Client: My target is a GatB/YqeY domain-containing protein from the Parcubacteria group.

Target sequence: MTLQNRINDDYMAAFKQHETTAVDAYRMLKTAVKNAEIEARHELSDEETLAVVAKEAKRRRESIAMFTSGGRQDLATHEQAQLAVIEKYLPAQMSDDEISTIVTTVIADLNATPKEFGKVMSAAMAKIAGRADGTRVSAAVKARLK

Starting minibinder: GDELEELYDALKEFVKETLKAYKEGNFDKKELKKMEKSLEKVEKAYEEIKEKRLEKEEEEDEEEDEEVVKLEEAFYRELIRAVLIIQKIKKALQ

Here is the predicted structure of the unmutated complex.
């Protein structure tokens, strides 16, 4: 079963149970995949579909931050609910504590100085293996590699 | 289709006018309240458009086209801009 078929099956289940927020999230995912297929001019592989899902999750995280900074927690909460649906298809995301532990270990292993930010980033991203986005990792590195 | 595009155009105009007022300092608490109400109406209209499309897709078993997705993304970008400008005006009036 392809990832797209699984997303479609999950959409149908959410629809039958009248889960409006989940239905919205699945529709946006299905449409994003279709749009990516048009751009690519072929049906997406599971790997390519997962990349689309990850991009949509990142978009939701950015919107959450913007709505929160704008004092619209109601809109941010709605986006958070959609993000939770989208994240079901992604590898389990690391906590900030887990990221901090990895970054601290990498800095120590490399005996890194602030000039070696790129080295630390590359090593940390390799250990994290897609379970945290680069923005979160970059922030953790910057905080520890002063 | 046409309803979402009309709403997006209205939101763009709202953002343009609100940003101009902010940059020129032409705002007070009464105008802020009007801005917030105007944005709330846009938000409600958007939710109604989404509900109608969901119902229509159920009846016709249609897939959403890529132009509508792009328009929704553009609408959300403008919505974020409106929210941030209004927040700046709020802070300036505190």
């Amino acid at each position: 079963m392809t990832l797209q078929n699984r997303i479609n099956d999950d959409y149908m289940a959410a629809f039958k149970q009248h889960e409006t927020t989940a239905v919205d999230a699945y529709r946006m995912l299905k449409t994003a995949v279709k749009n990516a297929e048009i751009e690519a001019r072929h049906e997406l592989s599971d790997e390519e579909t997962l990349a689309v899902v990850a991009k949509e999750a990142k978009r939701r995280r950015e919107s959450i931050a913007m709505f929160t900074s704008g004092g619209r927690q109601d809109l941010a909460t709605h986006e958070q609910a959609q993000l939770a649906v989208i994240e079901k298809y992604l590898p389990a995301q690391m906590s900030d504590d887990e990221i901090s532990t990895i970054v601290t270990t990498v800095i120590a292993d490399l005996n890194a100085t602030p000039k070696e930010f790129g080295k630390v980033m590359s090593a940390a991203m390799a250990k994290i293996a897609g379970r945290a986005d680069g923005t979160r990792v970059s922030a953790a590195v910057k905080a520890r590699l002063k | 289709g046409d309803e979402l595009e009309e709403l997006y155009d209205a939101l763009k105009e709202f953002v343009k006018e609100t940003l101009k007022a902010y940059k020129e300092g032409n705002f007070d608490k009464k105008e802020l309240k009007k801005m917030e109400k105007s944005l709330e109406k846009v938000e409600k209209a958007y939710e109604e458009i989404k509900e109608k499309r969901l119902e229509k897709e159920e009846e016709e078993d249609e897939e959403e086209d890529e132009e509508v997705v792009k328009l929704e993304e553009a609408f959300y970008r403008e919505l974020i801009r409106a929210v941030l400008i209004i927040q700046k005006i709020k802070k300036a009036l505190q």

Consultant: All structures and outcomes here are computed predictions, with no binding measurements behind them.

Client: Is E43A+E72D in the binder harmful or helpful to the complex?

Consultant: Very harmful, by prediction. The binder's E43, in helix 2, forms a salt bridge with target R72, despite lying near the like-charged target D74. Its E72 has no steady contact. The variant has no reliable binding pose, plausibly because alanine cannot keep that bridge. The starting design stays the current lead.

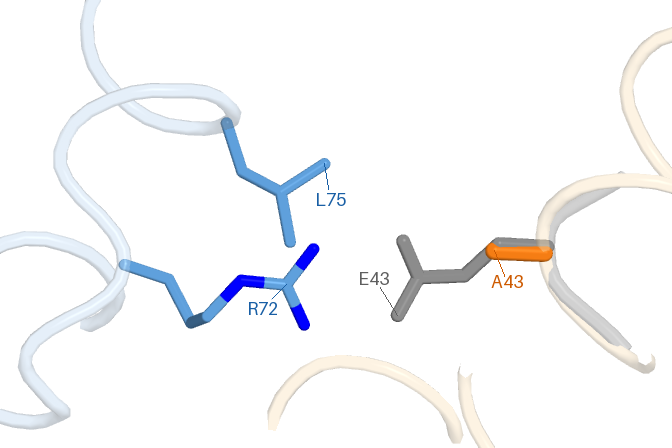
E43A beside target R72 and L75, overlaid on the earlier pose, with the old side chain gray, the new one orange and target residues blue. Each close-up shows one of several predicted models, with close polar atoms joined by dashes; some don't hold up in repeat predictions, and the text doesn't count them.

Client: Is binding preserved in the E58D+L84F variant?

Consultant: No, predicted binding is reduced. The binder's loop residue E58 rests against target F15, a contact the shorter aspartate loses. In helix 3, L84 only grazes the target, while phenylalanine packs against target M66. Elsewhere, the binder gains contacts with target F15 and R27 but loses the salt bridge from its E63 to target K34. With such mixed changes, the cause is unclear.

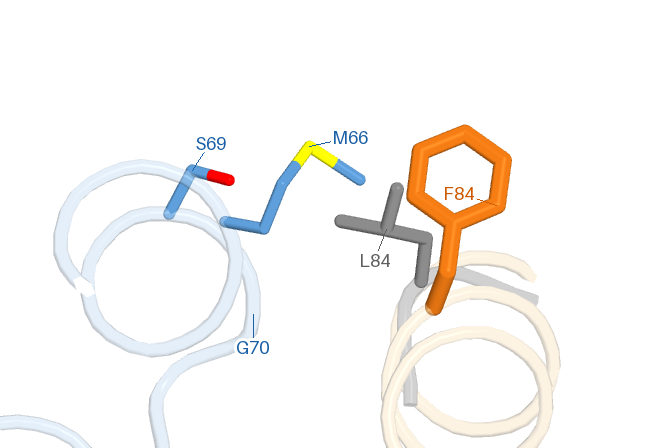
L84F with target M66, S69 and G70.

Client: How would you characterise the impact of V83D+Q87N on the bound state?

Consultant: The modelled bound state is greatly destabilised. The binder's V83, in helix 3, sits against target F67, G70 and R72, and its Q87 also touches that glycine. No convincing arrangement emerges for the variant. Aspartate probably pays heavily for shedding water beside an aromatic ring, and asparagine may lack glutamine's reach.

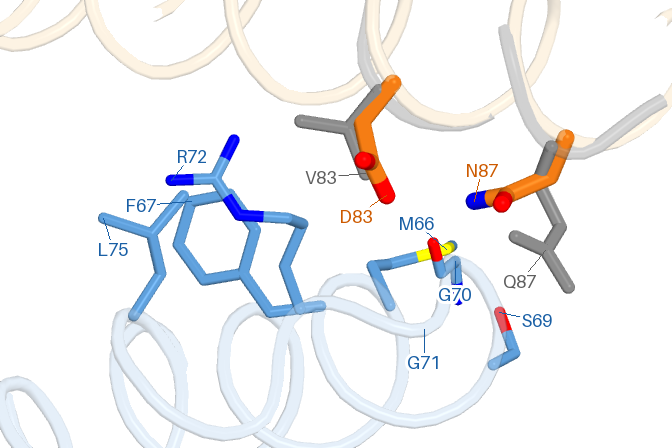
V83D+Q87N overlaid on the earlier pose, near target F67, G70 and R72.

Client: Would M35L+L84K help or hurt the interaction?

Consultant: Hurt, according to the prediction. The binder's M35 has no consistent target contact, and its L84 merely brushes target M66, S69 and G70. The variant's placement is uncertain. Lysine may suit that uncharged patch poorly, or the helix 2 mutation may disturb the binder's own packing, but the contacts don't settle it.

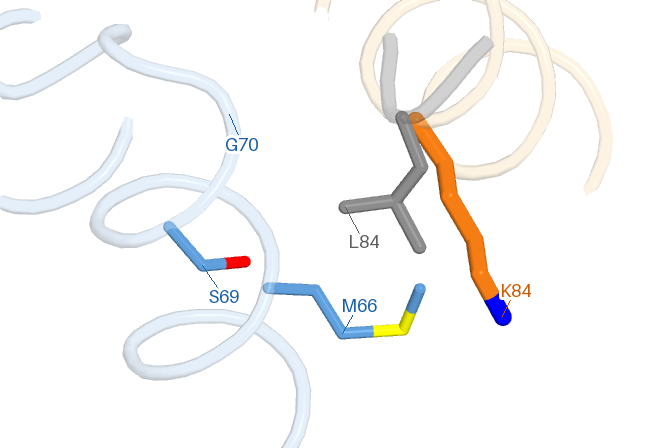
L84K near target M66, S69 and G70.

Client: Should I expect E73P+I80N to leave binding intact, or change it?

Consultant: Expect a change, much for the worse. The binder's I80 nestles against target S63, M66 and F67, while its E73 lies near target E56, a like charge. The variant finds no dependable pose. Any relief of repulsion is probably outweighed: proline disrupts helices, and asparagine puts a polar group on a largely hydrophobic patch.

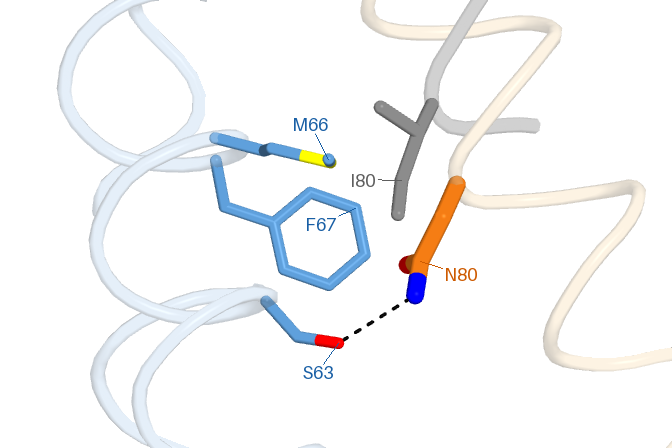
I80N with target S63, M66 and F67.

Client: Is E43D+E63D harmful or helpful?

Consultant: Harmful, in the model. The binder's E43 and E63 pair with target R72 and K34 respectively, and with aspartates the docking becomes uncertain. The charges are unchanged, so shorter reach or aspartate's weaker preference for helices may be responsible.

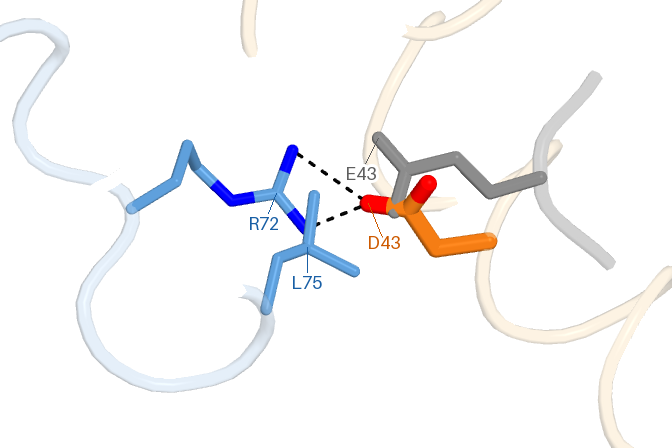
E43D near target R72 and L75.

Client: Is binding preserved with E66F+V83E?

Consultant: No, it's predicted to fall sharply. The binder's E66 only skims target N35 and I38, whereas its V83 is well packed against target F67, G70 and R72. The variant cannot be placed with confidence. Both acids tried at binder position 83 accompany large losses, suggesting that nonpolar packing matters more than a possible bridge to the arginine, though neither comes alone.

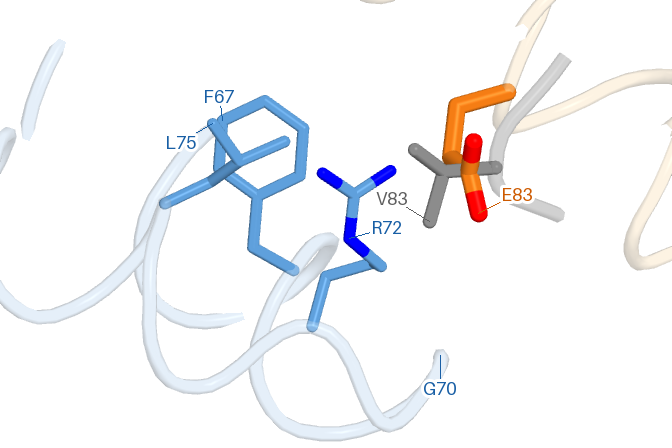
V83E with target F67, G70, R72 and L75.

Client: What does L39K+E63M do to the bound state?

Consultant: It strongly destabilises the predicted complex, leaving no clear binding mode. The binder's L39 lightly touches target R72, so lysine could bring two positive charges together. Methionine also cannot keep the salt bridge from binder E63 to target K34. Either could contribute.

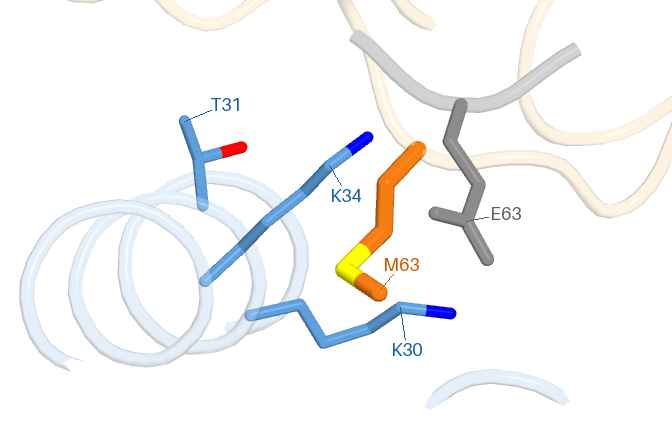
E63M overlaid on the earlier pose, beside target K30, T31 and K34.

Client: Would E58D+Q87H help or hurt?

Consultant: Help, by prediction, and this variant becomes the current lead. The binder's H87 keeps glutamine's packing on target G70 and adds hydrogen bonding to the backbone of target S69 and G70. Its D58 retains only a glancing contact with target F15. E58D also appears in the poorer L84F variant, so histidine is the likelier source of the gain, although it isn't isolated.

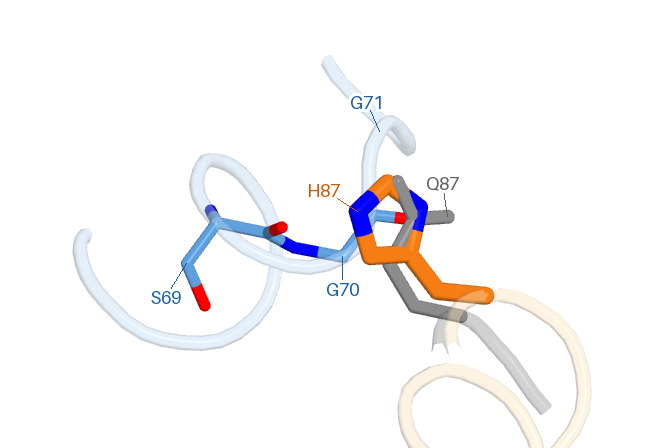
Q87H with target S69, G70 and G71.

Client: Should I expect V69H+E73S to change binding?

Consultant: Expect it to stay intact. In the current lead, binder V69 contacts target M28 and T31, and histidine keeps only the threonine contact. Serine gives up binder E73's salt bridge to target R59 but also removes its repulsion with target E56. These effects may cancel, and the current lead stands.

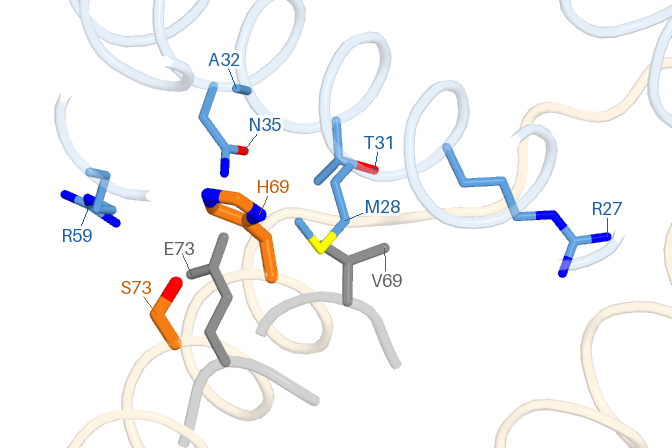
V69H+E73S near target M28, T31 and R59.

Client: Is L39W+L54Y harmful or helpful?

Consultant: Severely harmful, as modelled. The binder's L54, in helix 2, fits against target F15, H18, T20 and V23, while its L39 hardly reaches target R72. The variant has no trustworthy pose. Tyrosine may crowd a site that suits leucine, or tryptophan's bulk may disturb the helix packing.

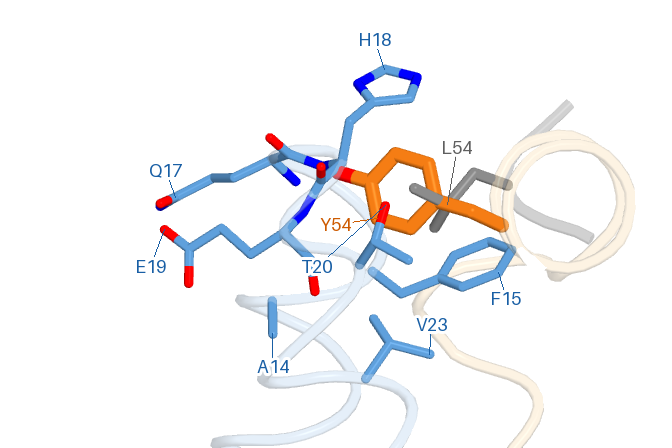
L54Y overlaid on the earlier pose, among target F15, H18, T20 and V23.

Client: Is binding preserved in the E60K+R77Q variant?

Consultant: Yes, predicted binding is essentially preserved. Binder position 60, in the loop, has no lasting target contact with either charge. Glutamine removes the repulsion between binder R77 and target R59 but forms nothing new. Both positions seem peripheral, and neither mutation is kept.

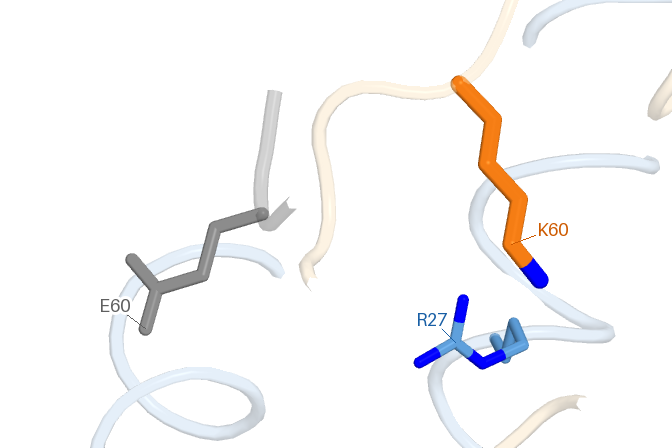
E60K near target R27, with the old binder overlaid on the new pose.

Client: How would you characterise the impact of R53F+K56M?

Consultant: The computed bound state is stabilised, so both mutations join the current lead. The binder's R53 bridges to target D24 but also sits near the positive target R27. Phenylalanine drops both interactions, and neither it nor binder M56 makes a steady contact. Elsewhere, binder D65 gains a salt bridge to R27, although binder K50 moves near that arginine too. Removing two positive charges may ease the approach to R27, but that is an inference.

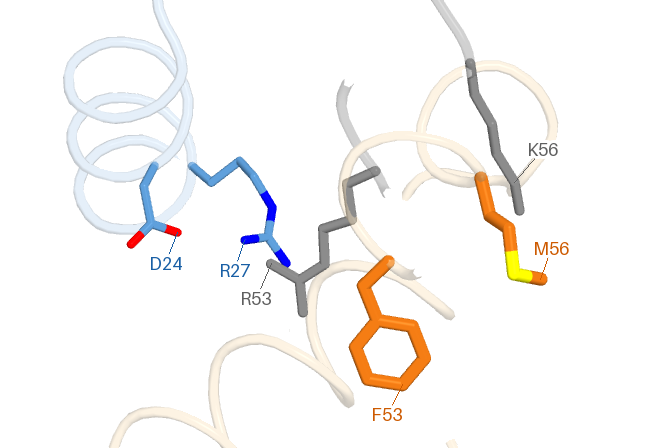
R53F+K56M with target D24 and R27.

Client: Would D65L+Y76K help or hurt?

Consultant: Help, the prediction says, making this the current lead. In helix 3, binder Y76 lies against target F67 and E79. Lysine loses the aromatic contact but packs against E79 and forms a salt bridge with it, despite nearby target R60.

Binder L65 trades aspartate's bridge to target R27 for packing against it. That arginine also loses its bridge to binder E72 and its repulsion with binder K50, and gains backbone hydrogen bonds involving binder F53 and M56. Binder L54 adds contact with target D24. The gain could come from the lysine, this rearrangement or both.

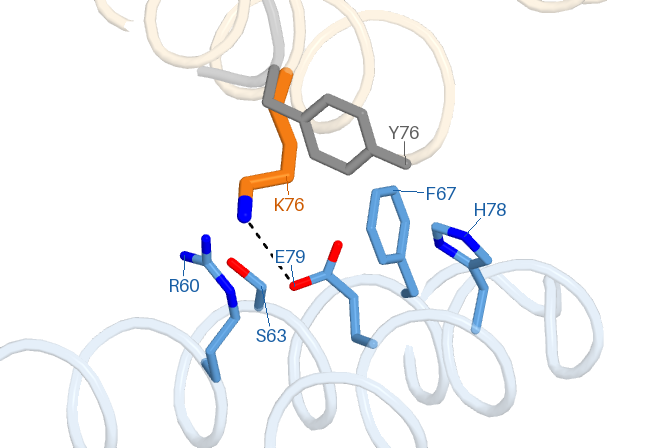
Y76K near target R60, F67 and E79.

Client: Should I expect D58Q+K76R to leave binding intact?

Consultant: Yes, expect little change. In the current lead, binder D58 hydrogen-bonds to target Y11, packs against it and bridges to target R27, whereas glutamine just grazes Y11. Arginine at binder position 76 keeps the bridge to target E79, remains near target R60 and adds packing on target M28. That may offset the loop's losses. The current lead is retained.

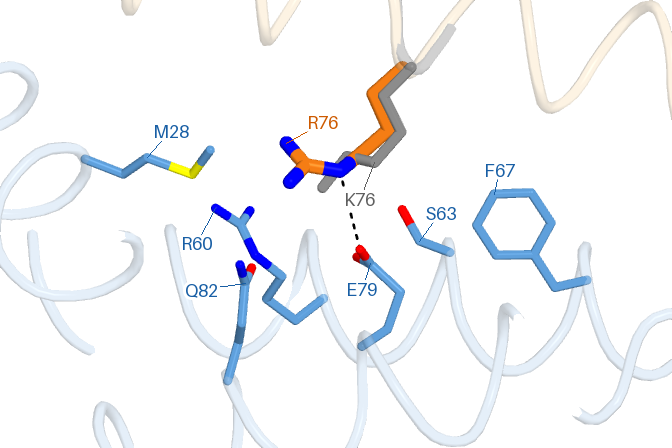
K76R with target M28, R60 and E79.

Client: Is M56R+L65D harmful or helpful?

Consultant: Neither; the prediction is roughly neutral, so the current lead stays. With arginine, binder position 56 loses its backbone hydrogen bond to target R27 and only brushes target F15. Binder D65 and E72 regain their bridges to R27, while binder K50's repulsion returns. Binder F53's hydrogen bond also goes, as does packing by binder L54 on target D24 and binder E57 on F15. Apparently R27 can be accommodated in either arrangement.

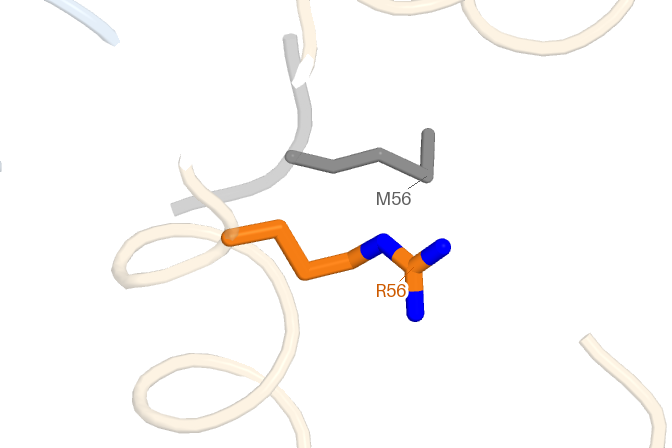
M56R, with the old binder overlaid on the new pose and no target residue close enough to draw.

Client: Which design is best overall?

Consultant: The one carrying R53F+K56M+E58D+D65L+Y76K+Q87H. It is predicted to bind far better than the start, with a confidently modelled interface.

Final sequence: GDELEELYDALKEFVKETLKAYKEGNFDKKELKKMEKSLEKVEKAYEEIKEKFLEMEDEEDEEELEEVVKLEEAFKRELIRAVLIIHKIKKALQ

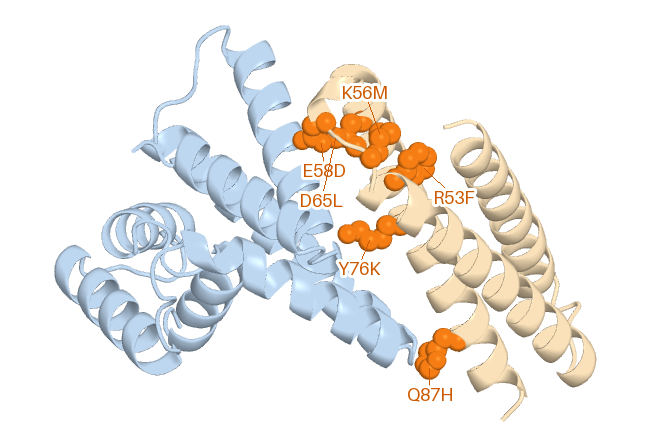
The final complex, with the target pale blue, the binder pale orange and side chains that differ from the start as orange spheres.

Client: What does this target want from a binder?

Consultant: The predictions favor a hydrophobic face on helix 3, with binder L79, I80, V83 and L84 covering the patch around target M66, F67 and G70. Beside it, histidine at binder position 87 can reach the target backbone. Leucine at binder position 54 suits the site around target T20 and V23.

Around that packing, they favor complementary charges: binder E43 for target R72, binder K50 for target D24, lysine or arginine at binder position 76 for target E79, and binder glutamates near target K34. Target R27 accepts either acidic partners or a mix that includes packing and backbone hydrogen bonds.

They argue against acids at binder position 83, a polar residue at 80, proline within helix 3, bulky aromatics at 39 and 54 together, and shortening or neutralising the bridging glutamates at 43 and 63. Every variant pairs two mutations, so these preferences for individual positions remain inferences.